The target is the antitoxin Xre/MbcA/ParS toxin-binding domain-containing protein from Chitinimonas.

Target sequence: MDESNHEEALTLPLLAYAAKVLGSEDKARAWLESHNAVLGGKPVDVAAGVDGESRVRAVLLKIEHGMSV

Starting antibody Fv, numbered sequentially along each chain: VH: EVKLVESGGGLVKPGGSLKLSCAASGFTFSDYDMSWVRQSPEKRLEWVAEVHESGKYTYYPDTVTGRFTISRDNAKNILYLEMSSLRSEDTAMYYCTRDLIQLGVPVALEYWGQGTLVTVSA VL: DILLTQSPASLSASVGETVTITCRASENIKKRLAWYQQKQGKSPQLLVYNADNLAEGVPSRFSGSGSDTQFSLKINTLQPEDFGTYYCQHNSGSVRTFGGGTKLEIK

The two are predicted to dock like this:
């Protein structure tokens, strides 16, 4: 269990966390702007809702840990 | 049936340029990230370019950055690779590939074309 | 860049045997690894993604395993159509790289 990764998932600005997880800022922007079936919309739009950012971060956390989907 | 057909390969001298095309059919082209992968005569595989489904974001390894440009025409269902300043090390079979995407990220190169051969020789 | 080291570089085995090919990553890539098969004169074909998920249409005698830095592809009960070259490939970070390949020859 990597305690540092959990802290970063909760505290980094969303773009910075996405860039860490996805490997670059360009990949993070592409991901945030693309329709995501699990989220039901573009992550950037989903994140604007009250609980939306936590849903987007949860997907990024899933990706970060190399989960099969 | 997913179909990817590459064309535009050929013999070119060092320092020259070449533009490859990949005609895609059997799927909604604009829904998928696409890549180019090359295979050297020694059978080494190298990913050399990727373009986001929108055409807006492109990615390259250092070996080709500044020399290769990936692009796509979503109206015509064509993927392109423009290659310049070609070197003998660029000699390879060039494959068009479609990404498998999960959670919005590429996880594999799911479909491959048959390839088009590029030979860079004096 | 993340280096993938495949072993062995080549392997000879008989029909009906079980073989295992390995791939080692130079840093932790979680389960972000795919396996491909390339038969002589053909383009590569996806076998496994996310380390252990079989691609559609791939026979169940193939299986992938591993995580982090150590990965394996196992082929049970080798068939004549299984000869060729096998490659691993990671999808971690901004650059995607392949292993050097393992040539499987059937005797």
């Amino acid at each position: 269990m990597d305690e540092s990764n959990h802290e970063e998932a909760l505290t980094l600005p969303l773009l910075a966390y996405a860039a860490k997880v996805l490997g670059s800022e360009d990949k993070a922007r592409a991901w945030l702007e693309s329709h995501n079936a699990v989220l039901g919309g573009k992550p950037v739009d989903v994140a604007a809702g009250v609980d939306g950012e936590s849903r987007v971060r949860a997907v990024l956390l899933k990706i970060e840990h190399g989960m099969s989907v | 049936e997913v179909k990817l057909v590459e064309s535009g390969g050929g013999l070119v001298k060092p320092g020259g340029s070449l533009k490859l095309s990949c005609a895609a059919s059997g799927f909604t082209f604009s829904d998928y990230d696409m890549s180019w992968v090359r295979q050297s005569p020694e059978k080494r595989l190298e990913w050399v370019a990727e373009v986001h489904e929108s055409g807006k974001y492109t990615y390259y390894p250092d070996t080709v950055t500044g020399r290769f440009t990936i692009s796509r025409d979503n109206a015509k269902n064509i993927l392109y690779l423009e290659m310049s300043s070609l070197r003998s090390e660029d000699t390879a079979m060039y494959y068009c590939t479609r990404d498998l995407i999960q959670l919005g990220v590429p996880v594999a190169l799911e479909y491959w074309g048959q390839g088009t051969l590029v030979t860079v020789s004096a | 860049d993340i280096l993938l080291t495949q072993s062995p570089a080549s392997l000879s085995a008989s029909v009906g045997e079980t073989v295992t090919i390995t791939c080692r990553a130079s840093e932790n890539i979680k389960k972000r690894l795919a396996w491909y098969q390339q038969k002589q004169g053909k383009s590569p074909q996806l076998l496994v993604y996310n380390a252990d998920n079989l691609a559609e249409g791939v026979p169940s005698r193939f299986s992938g395993s591993g995580s982090d830095t150590q990965f394996s592809l196992k082929i049970n009960t080798l068939q004549p159509e299984d000869f060729g070259t096998y490659y691993c490939q990671h999808n971690s970070g901004s650059v995607r790289t392949f292993g050097g390949g393992t040539k499987l020859e059937i005797k």

All structures and binding outcomes described here are computed predictions, not measurements.

Trial 1 introduces light p.Ile29Val/p.Ser94Asp. Ile29 has no stable target contact, and Ser94 grazes target Gly23 and Lys27. The variant is predicted to bind about as well as the starting design, which remains the incumbent. Val29 also makes no contact, and Asp94 only brushes target Gly23, Ser24 and Lys27, so its charge apparently finds no firm partner.

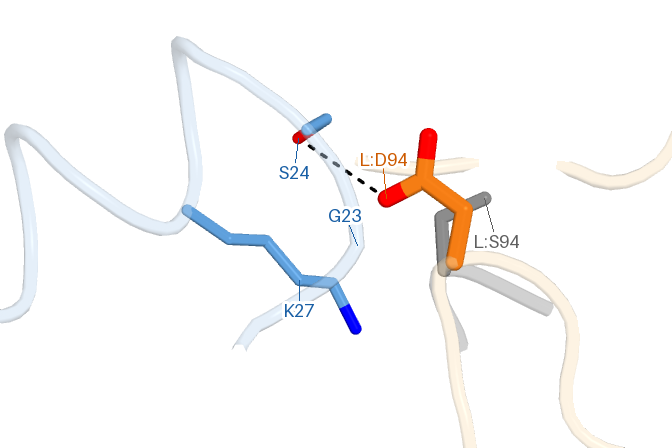
Light p.Ser94Asp, with the old side chain in gray, the new one in orange, and target Gly23, Ser24 and Lys27 in blue. Throughout, dashed lines are the polar contacts of just the one model drawn; the discussion ignores those that don't recur across predictions.

Trial 2, heavy p.Gln102Asn, shortens a CDR-H3 side chain that rests on target Val69. The predicted effect is favorable for binding, and the variant becomes the incumbent. Asn102 lightly touches target Met67, Ser68 and Val69. Elsewhere, heavy Val105 reaches target Leu22, and light Lys31 gains a backbone hydrogen bond with target His65 and contact with Gly66, although heavy Tyr59 loses its hydrogen bond to target Asp26. The shorter amide may let neighboring loops settle closer.

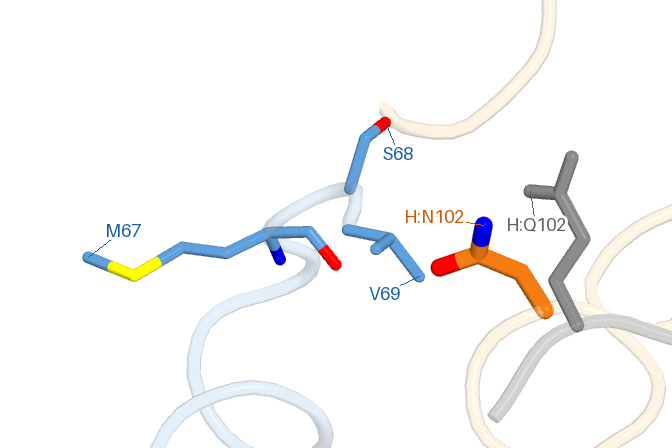
Heavy p.Gln102Asn beside target Met67, Ser68 and Val69.

Trial 3, heavy p.Asp99Glu, lengthens a CDR-H3 residue without stable target contact. It yields a binder expected to grip about as firmly as the incumbent, which is retained. Glu99 likewise stays off the target, which may explain the tolerance, although heavy Glu50 gains a salt bridge with target Lys27.

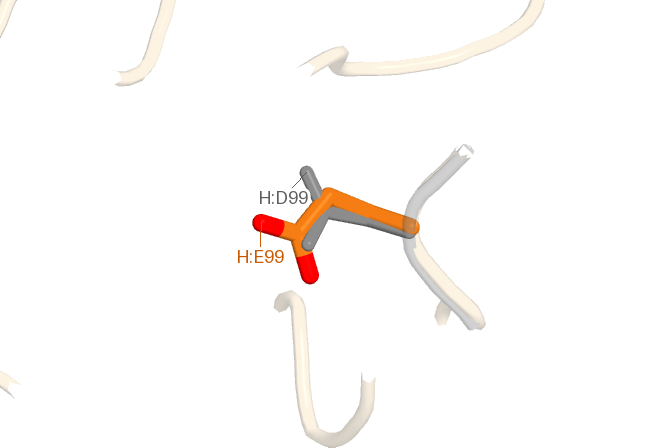
Heavy p.Asp99Glu, with no target residue close enough to draw.

Trial 4 introduces light p.Arg32Phe/p.Ser92Phe. Arg32 in CDR-L1 hydrogen-bonds to the backbone of target Val21 and touches Gly66, while Ser92 in CDR-L3 has no lasting contact. The variant is predicted to bind better, and both substitutions are carried forward. Phe32 lies against target Ile63, and Phe92 covers target Leu22 and Gly23. Burying these nonpolar surfaces plausibly outweighs the lost hydrogen bonds, though neither ring can be credited alone.

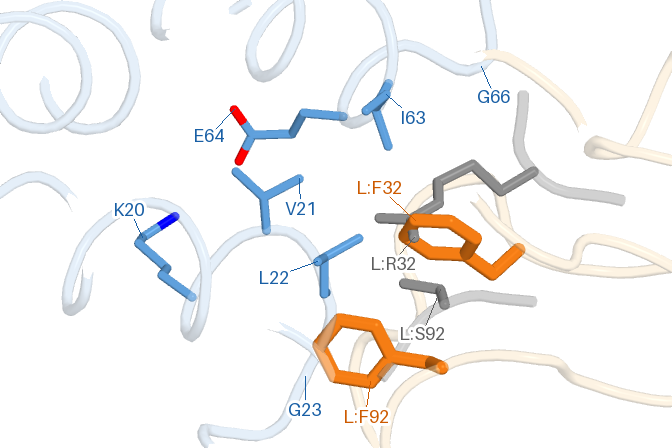
Light p.Arg32Phe/p.Ser92Phe with target Val21, Leu22, Gly23, Ile63 and Gly66.

Trial 5 combines heavy p.Tyr57Ala with light p.Phe92Tyr/p.Ser94Thr. Tyr57 in CDR-H2 touches target Ala30 and hydrogen-bonds to Glu33, Phe92 covers target Leu22 and Gly23, and Ser94 now hydrogen-bonds to target Ser24 and Asp26. The computed effect is roughly neutral, and the incumbent stands. Ala57 loses contact, Thr94 shifts to target Lys27, and Tyr92 keeps the ring's contacts while hydrogen-bonding to the backbone of target Lys20. Gains and losses may cancel.

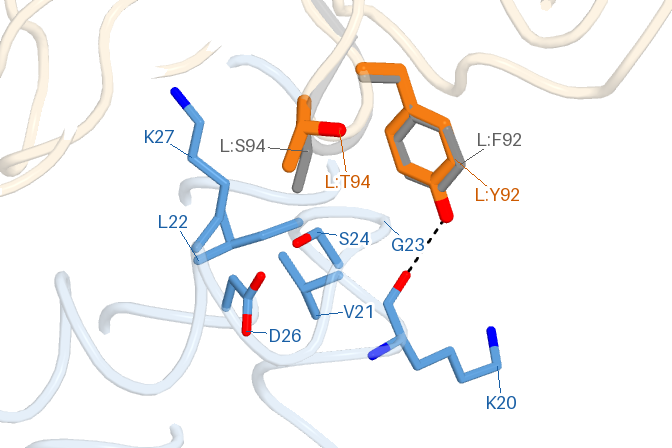
Light p.Phe92Tyr/p.Ser94Thr with target Lys20, Leu22, Gly23, Ser24, Asp26 and Lys27.

Trial 6 combines heavy p.Gly104Pro with light p.Lys31Gly/p.Ser94Thr. Gly104 skims target Trp31 and Asn36, Lys31 lies on target His65 and Gly66, and Ser94 bonds to target Ser24 and Asp26. The resulting binder is predicted to grip far less firmly than the incumbent and is discarded. Pro104 meets target Val59 and Ile63, but heavy Leu103 loses its backbone hydrogen bonds to target Trp31 and Asn36. Gly31 only grazes target Met67, and Thr94 bonds to target Ser24 alone. Proline may distort CDR-H3, with the light-chain losses adding to the cost.

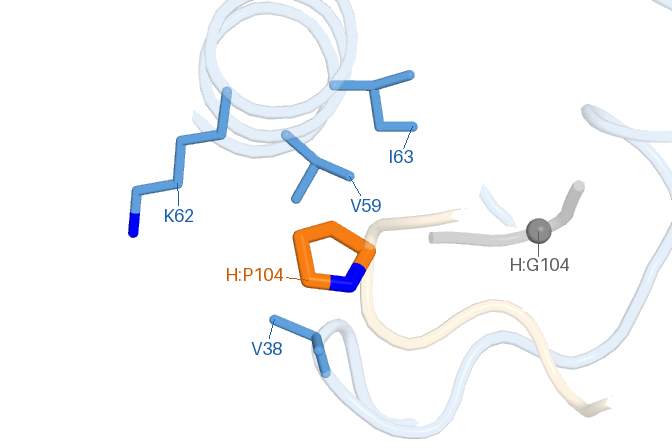
Heavy p.Gly104Pro near target Val38, Val59, Lys62 and Ile63, with the old binder overlaid on the new pose.

Trial 7, heavy p.Ser54Asp, adds charge at a CDR-H2 position lacking stable target contact. The variant is modelled to bind about equally and is not adopted. Asp54 also finds no partner, and the loss of the hydrogen bond between heavy His52 and target Ser34 appears tolerable.

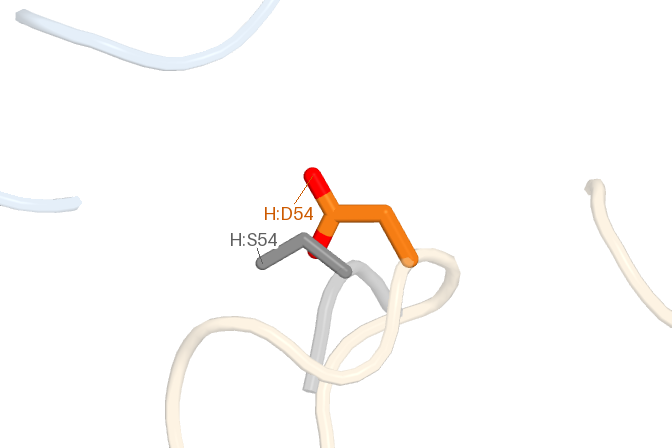
Heavy p.Ser54Asp, with no target residue within drawing range.

Trial 8 pairs heavy p.Tyr57Phe with light p.Gly93Glu. Tyr57 engages target Ala30 and Glu33, and Gly93 shares a backbone hydrogen bond with target Leu22. The predicted effect is unfavorable, so the incumbent stays. Phe57 touches target Arg29, Ala30 and Glu33 without the hydroxyl's hydrogen bond, while Glu93 keeps the backbone bond and meets target Gly23. Because trial 5 tolerates losing Tyr57, suspicion falls more on Glu93, which may strain a loop suited to glycine.

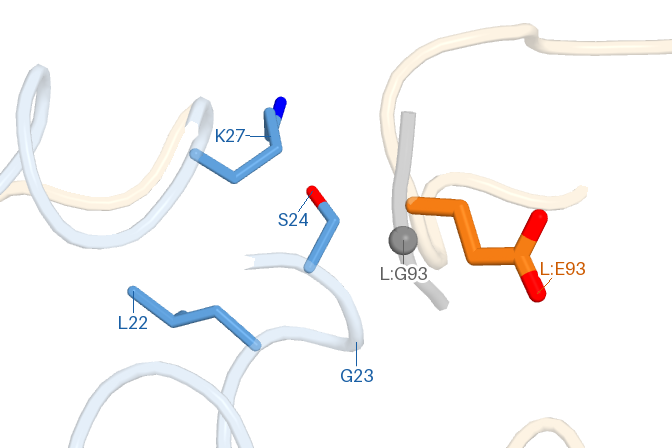
Light p.Gly93Glu beside target Leu22, Gly23, Ser24 and Lys27.

Trial 9 combines heavy p.Tyr59Gln with light p.Lys31Gln/p.Phe92Glu. Tyr59 lies against target Asp26 and Lys27, Lys31 against target His65 and Gly66, and Phe92 against target Leu22 and Gly23. This binder is expected to grip far less firmly and is dropped. Gln31 hydrogen-bonds to the backbone of target Gly66, but Gln59 and Glu92 lose contact. Heavy Val105 also leaves target Leu22, and heavy Glu50 loses its salt bridge. Replacing the rings probably removes important packing, with a carboxylate ill suited to the leucine surface.

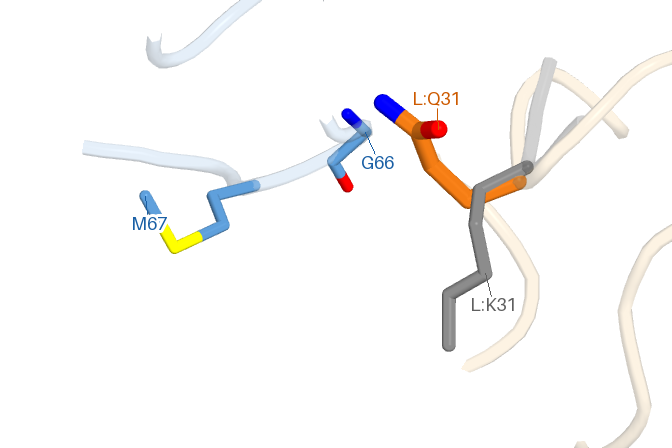
Light p.Lys31Gln near target Gly66 and Met67, with the old binder overlaid on the new pose.

Trial 10 introduces light p.Phe32Val/p.Ser94Gly. Phe32 rests on target Ile63, and Ser94 bonds to target Ser24 and Asp26. The variant is predicted to bind far worse, leaving the incumbent in place. Val32 seems too short to reach the target, and Gly94, lacking a hydroxyl, merely skims target Leu22 and Lys27. Either loss could contribute.

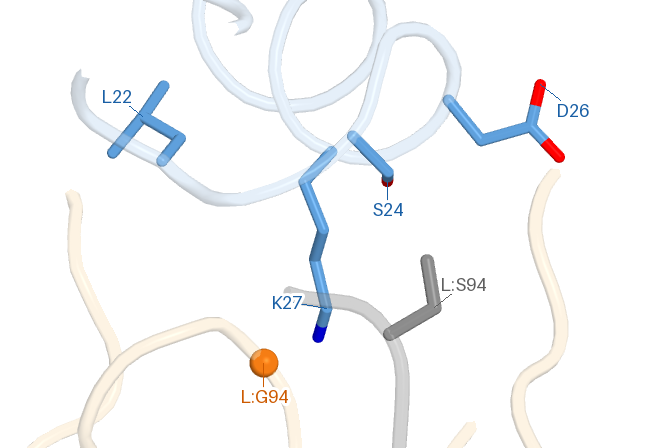
Light p.Ser94Gly with target Leu22, Ser24, Asp26 and Lys27.

Trial 11, light p.Phe32Tyr/p.Phe92Trp, enlarges the side chains covering target Ile63, Leu22 and Gly23. The modelled effect is unfavorable, and both phenylalanines stay. Tyr32 leaves target Ile63 for Met67 and a hydrogen bond to the Val21 backbone, while Trp92 extends onto target Val21. Heavy Leu103 loses target Val38 and Val69, suggesting that the extra bulk disturbs the fit of CDR-H3.

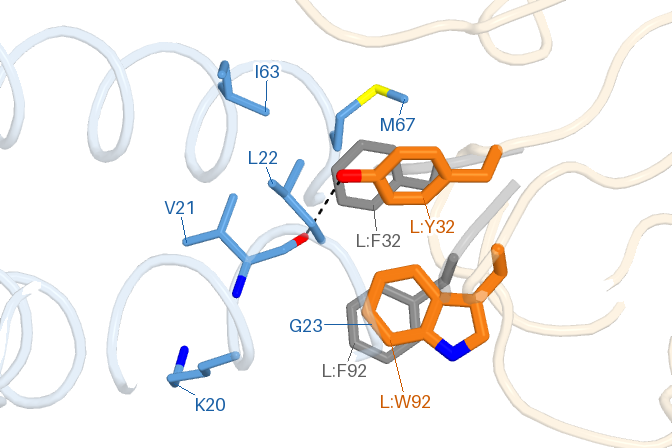
Light p.Phe32Tyr/p.Phe92Trp with target Val21, Leu22, Gly23, Ile63 and Met67.

Trial 12, heavy p.Glu53Leu, removes a CDR-H2 charge that has no steady target partner. It yields a binder predicted to grip about as firmly, and the incumbent is kept. Leu53 also makes no contact, so it presumably buries no target surface.

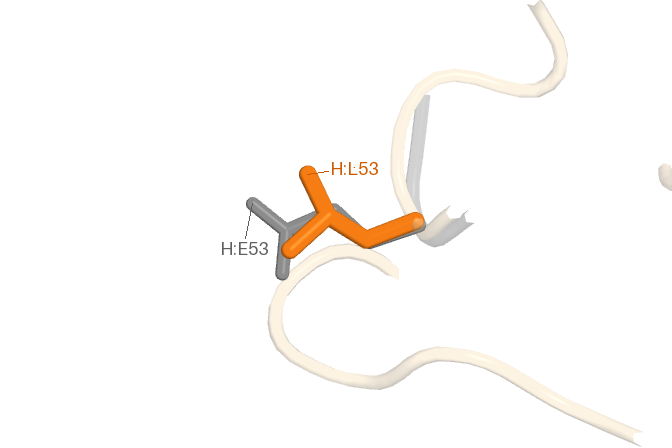
Heavy p.Glu53Leu, with no target residue near enough to show.

Trial 13 combines heavy p.Tyr59Gln with light p.Lys31Asn/p.Phe92Tyr. Tyr59 contacts target Asp26 and Lys27, Lys31 target His65 and Gly66, and Phe92 target Leu22 and Gly23. The variant is computed to bind worse and is set aside. Gln59 hydrogen-bonds to target Asp26 but leaves Lys27, which also loses its salt bridge with heavy Glu50. Asn31 scarcely reaches target Gly66. Tyr92 behaves as in trial 5, so the cost more likely comes from the other substitutions.

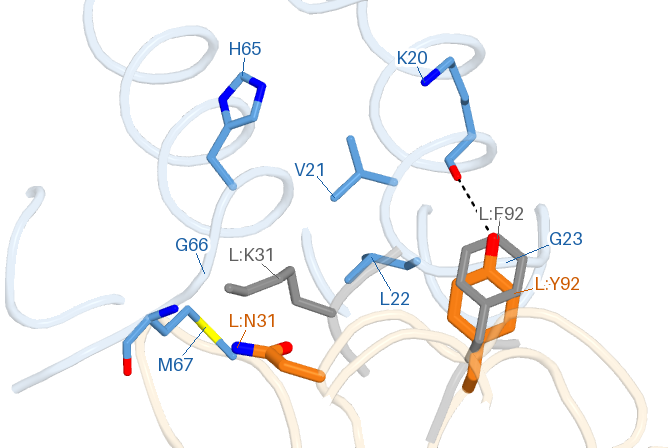
Light p.Lys31Asn/p.Phe92Tyr with target Lys20, Leu22, Gly23, His65 and Gly66.

Trial 14 combines heavy p.Glu53His/p.Asp99Glu with light p.Asn91Ala in CDR-L3. None of the old residues steadily contacts the target. The predicted effect is favorable, and all three substitutions enter the incumbent. His53 just brushes target Ser34, while Glu99 and Ala91 stay off the target, so the contacts do not explain the gain. An indirect effect on loop shape is possible, although heavy p.Asp99Glu alone is about neutral in trial 3.

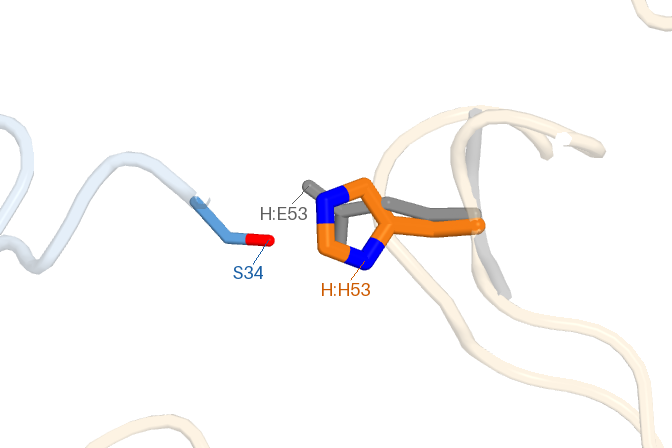
Heavy p.Glu53His beside target Ser34.

Trial 15 pairs heavy p.Gly104Ser with light p.Ser94Thr. Gly104 grazes target Trp31 and Asn36, and Ser94 bonds to target Ser24 and Asp26. The binder is expected to grip less firmly than the incumbent and is not kept. Ser104 hydrogen-bonds to the backbone of target His35, but Thr94 retains only glancing contacts, and light Gly93 loses a backbone hydrogen bond to target Lys27. The CDR-L3 losses may outweigh the new bond, or CDR-H3 may prefer glycine.

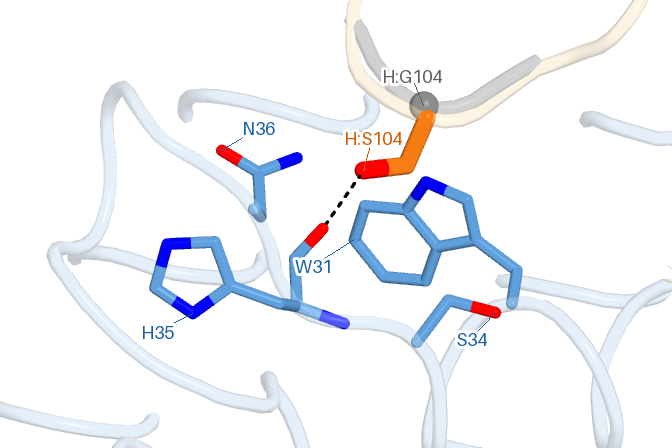
Heavy p.Gly104Ser with target Trp31, Ser34, His35 and Asn36.

Trial 16 combines heavy p.Tyr57Ser/p.Gly104Lys with light p.Tyr49Trp. Tyr57 engages target Ala30 and Glu33, Gly104 skims target Trp31 and Asn36, and framework Tyr49 grazes target Ser68. The variant is predicted to bind worse, and the incumbent stands. Trp49 settles on target Ser68 and Lys104 on target Asn36, but Ser57 loses contact. Heavy Leu103 gives up its backbone bond to target Asn36 and its packing against Val38 and Lys62, suggesting that the lysine displaces its neighbor.

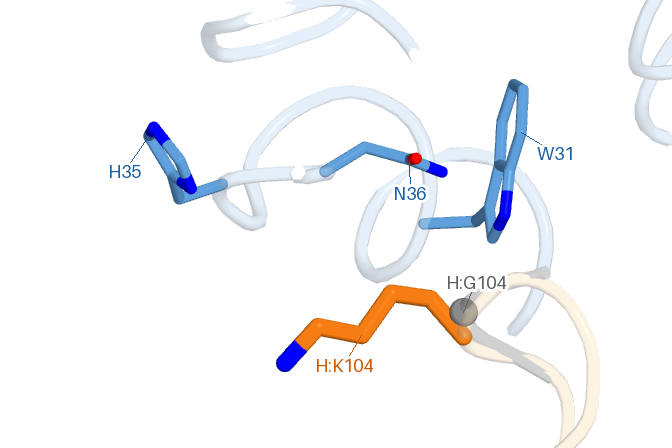
Heavy p.Gly104Lys with target Trp31, His35 and Asn36.

The best design is that of trial 14, which is predicted to bind far better than the start and has a confidently modelled interface. It carries heavy p.Glu53His/p.Asp99Glu/p.Gln102Asn and light p.Arg32Phe/p.Asn91Ala/p.Ser92Phe.

Final sequence: VH: EVKLVESGGGLVKPGGSLKLSCAASGFTFSDYDMSWVRQSPEKRLEWVAEVHHSGKYTYYPDTVTGRFTISRDNAKNILYLEMSSLRSEDTAMYYCTRELINLGVPVALEYWGQGTLVTVSA VL: DILLTQSPASLSASVGETVTITCRASENIKKFLAWYQQKQGKSPQLLVYNADNLAEGVPSRFSGSGSDTQFSLKINTLQPEDFGTYYCQHAFGSVRTFGGGTKLEIK

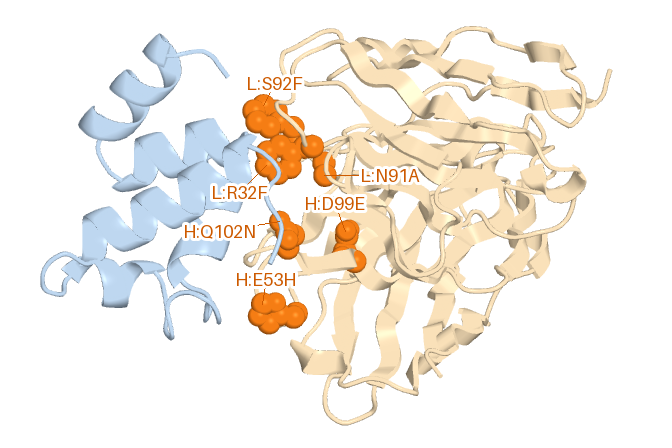
The final complex, with the target in pale blue, the binder in pale orange and the substituted side chains as orange spheres.

The predictions favor a binder that covers the target's nonpolar surface, with light Phe32 on target Ile63, light Phe92 on target Leu22 and Gly23, and heavy Leu103 and Val105 completing the hydrophobic contact. Heavy Leu103 also anchors its backbone to target Trp31 and Asn36. At heavy position 102, the shorter asparagine is preferred to glutamine, the only gain traced to a single substitution. Around this core, the favored design keeps heavy Tyr59 and Glu50 against target Lys27, the long light Lys31 along target His65 and Gly66, and the small light Gly93 and Ser94 hydrogen-bonded to the target segment from Leu22 to Lys27. Heavy positions 53, 54 and 99 appear permissive.

The predictions disfavor small or charged replacements for the light-chain phenylalanines, enlarging both together, and replacing heavy Gly104, heavy Tyr59, light Lys31 or light Gly93, although each of these cautions rests on combined substitutions. A new hydrogen bond seldom appears to repay lost packing on this target.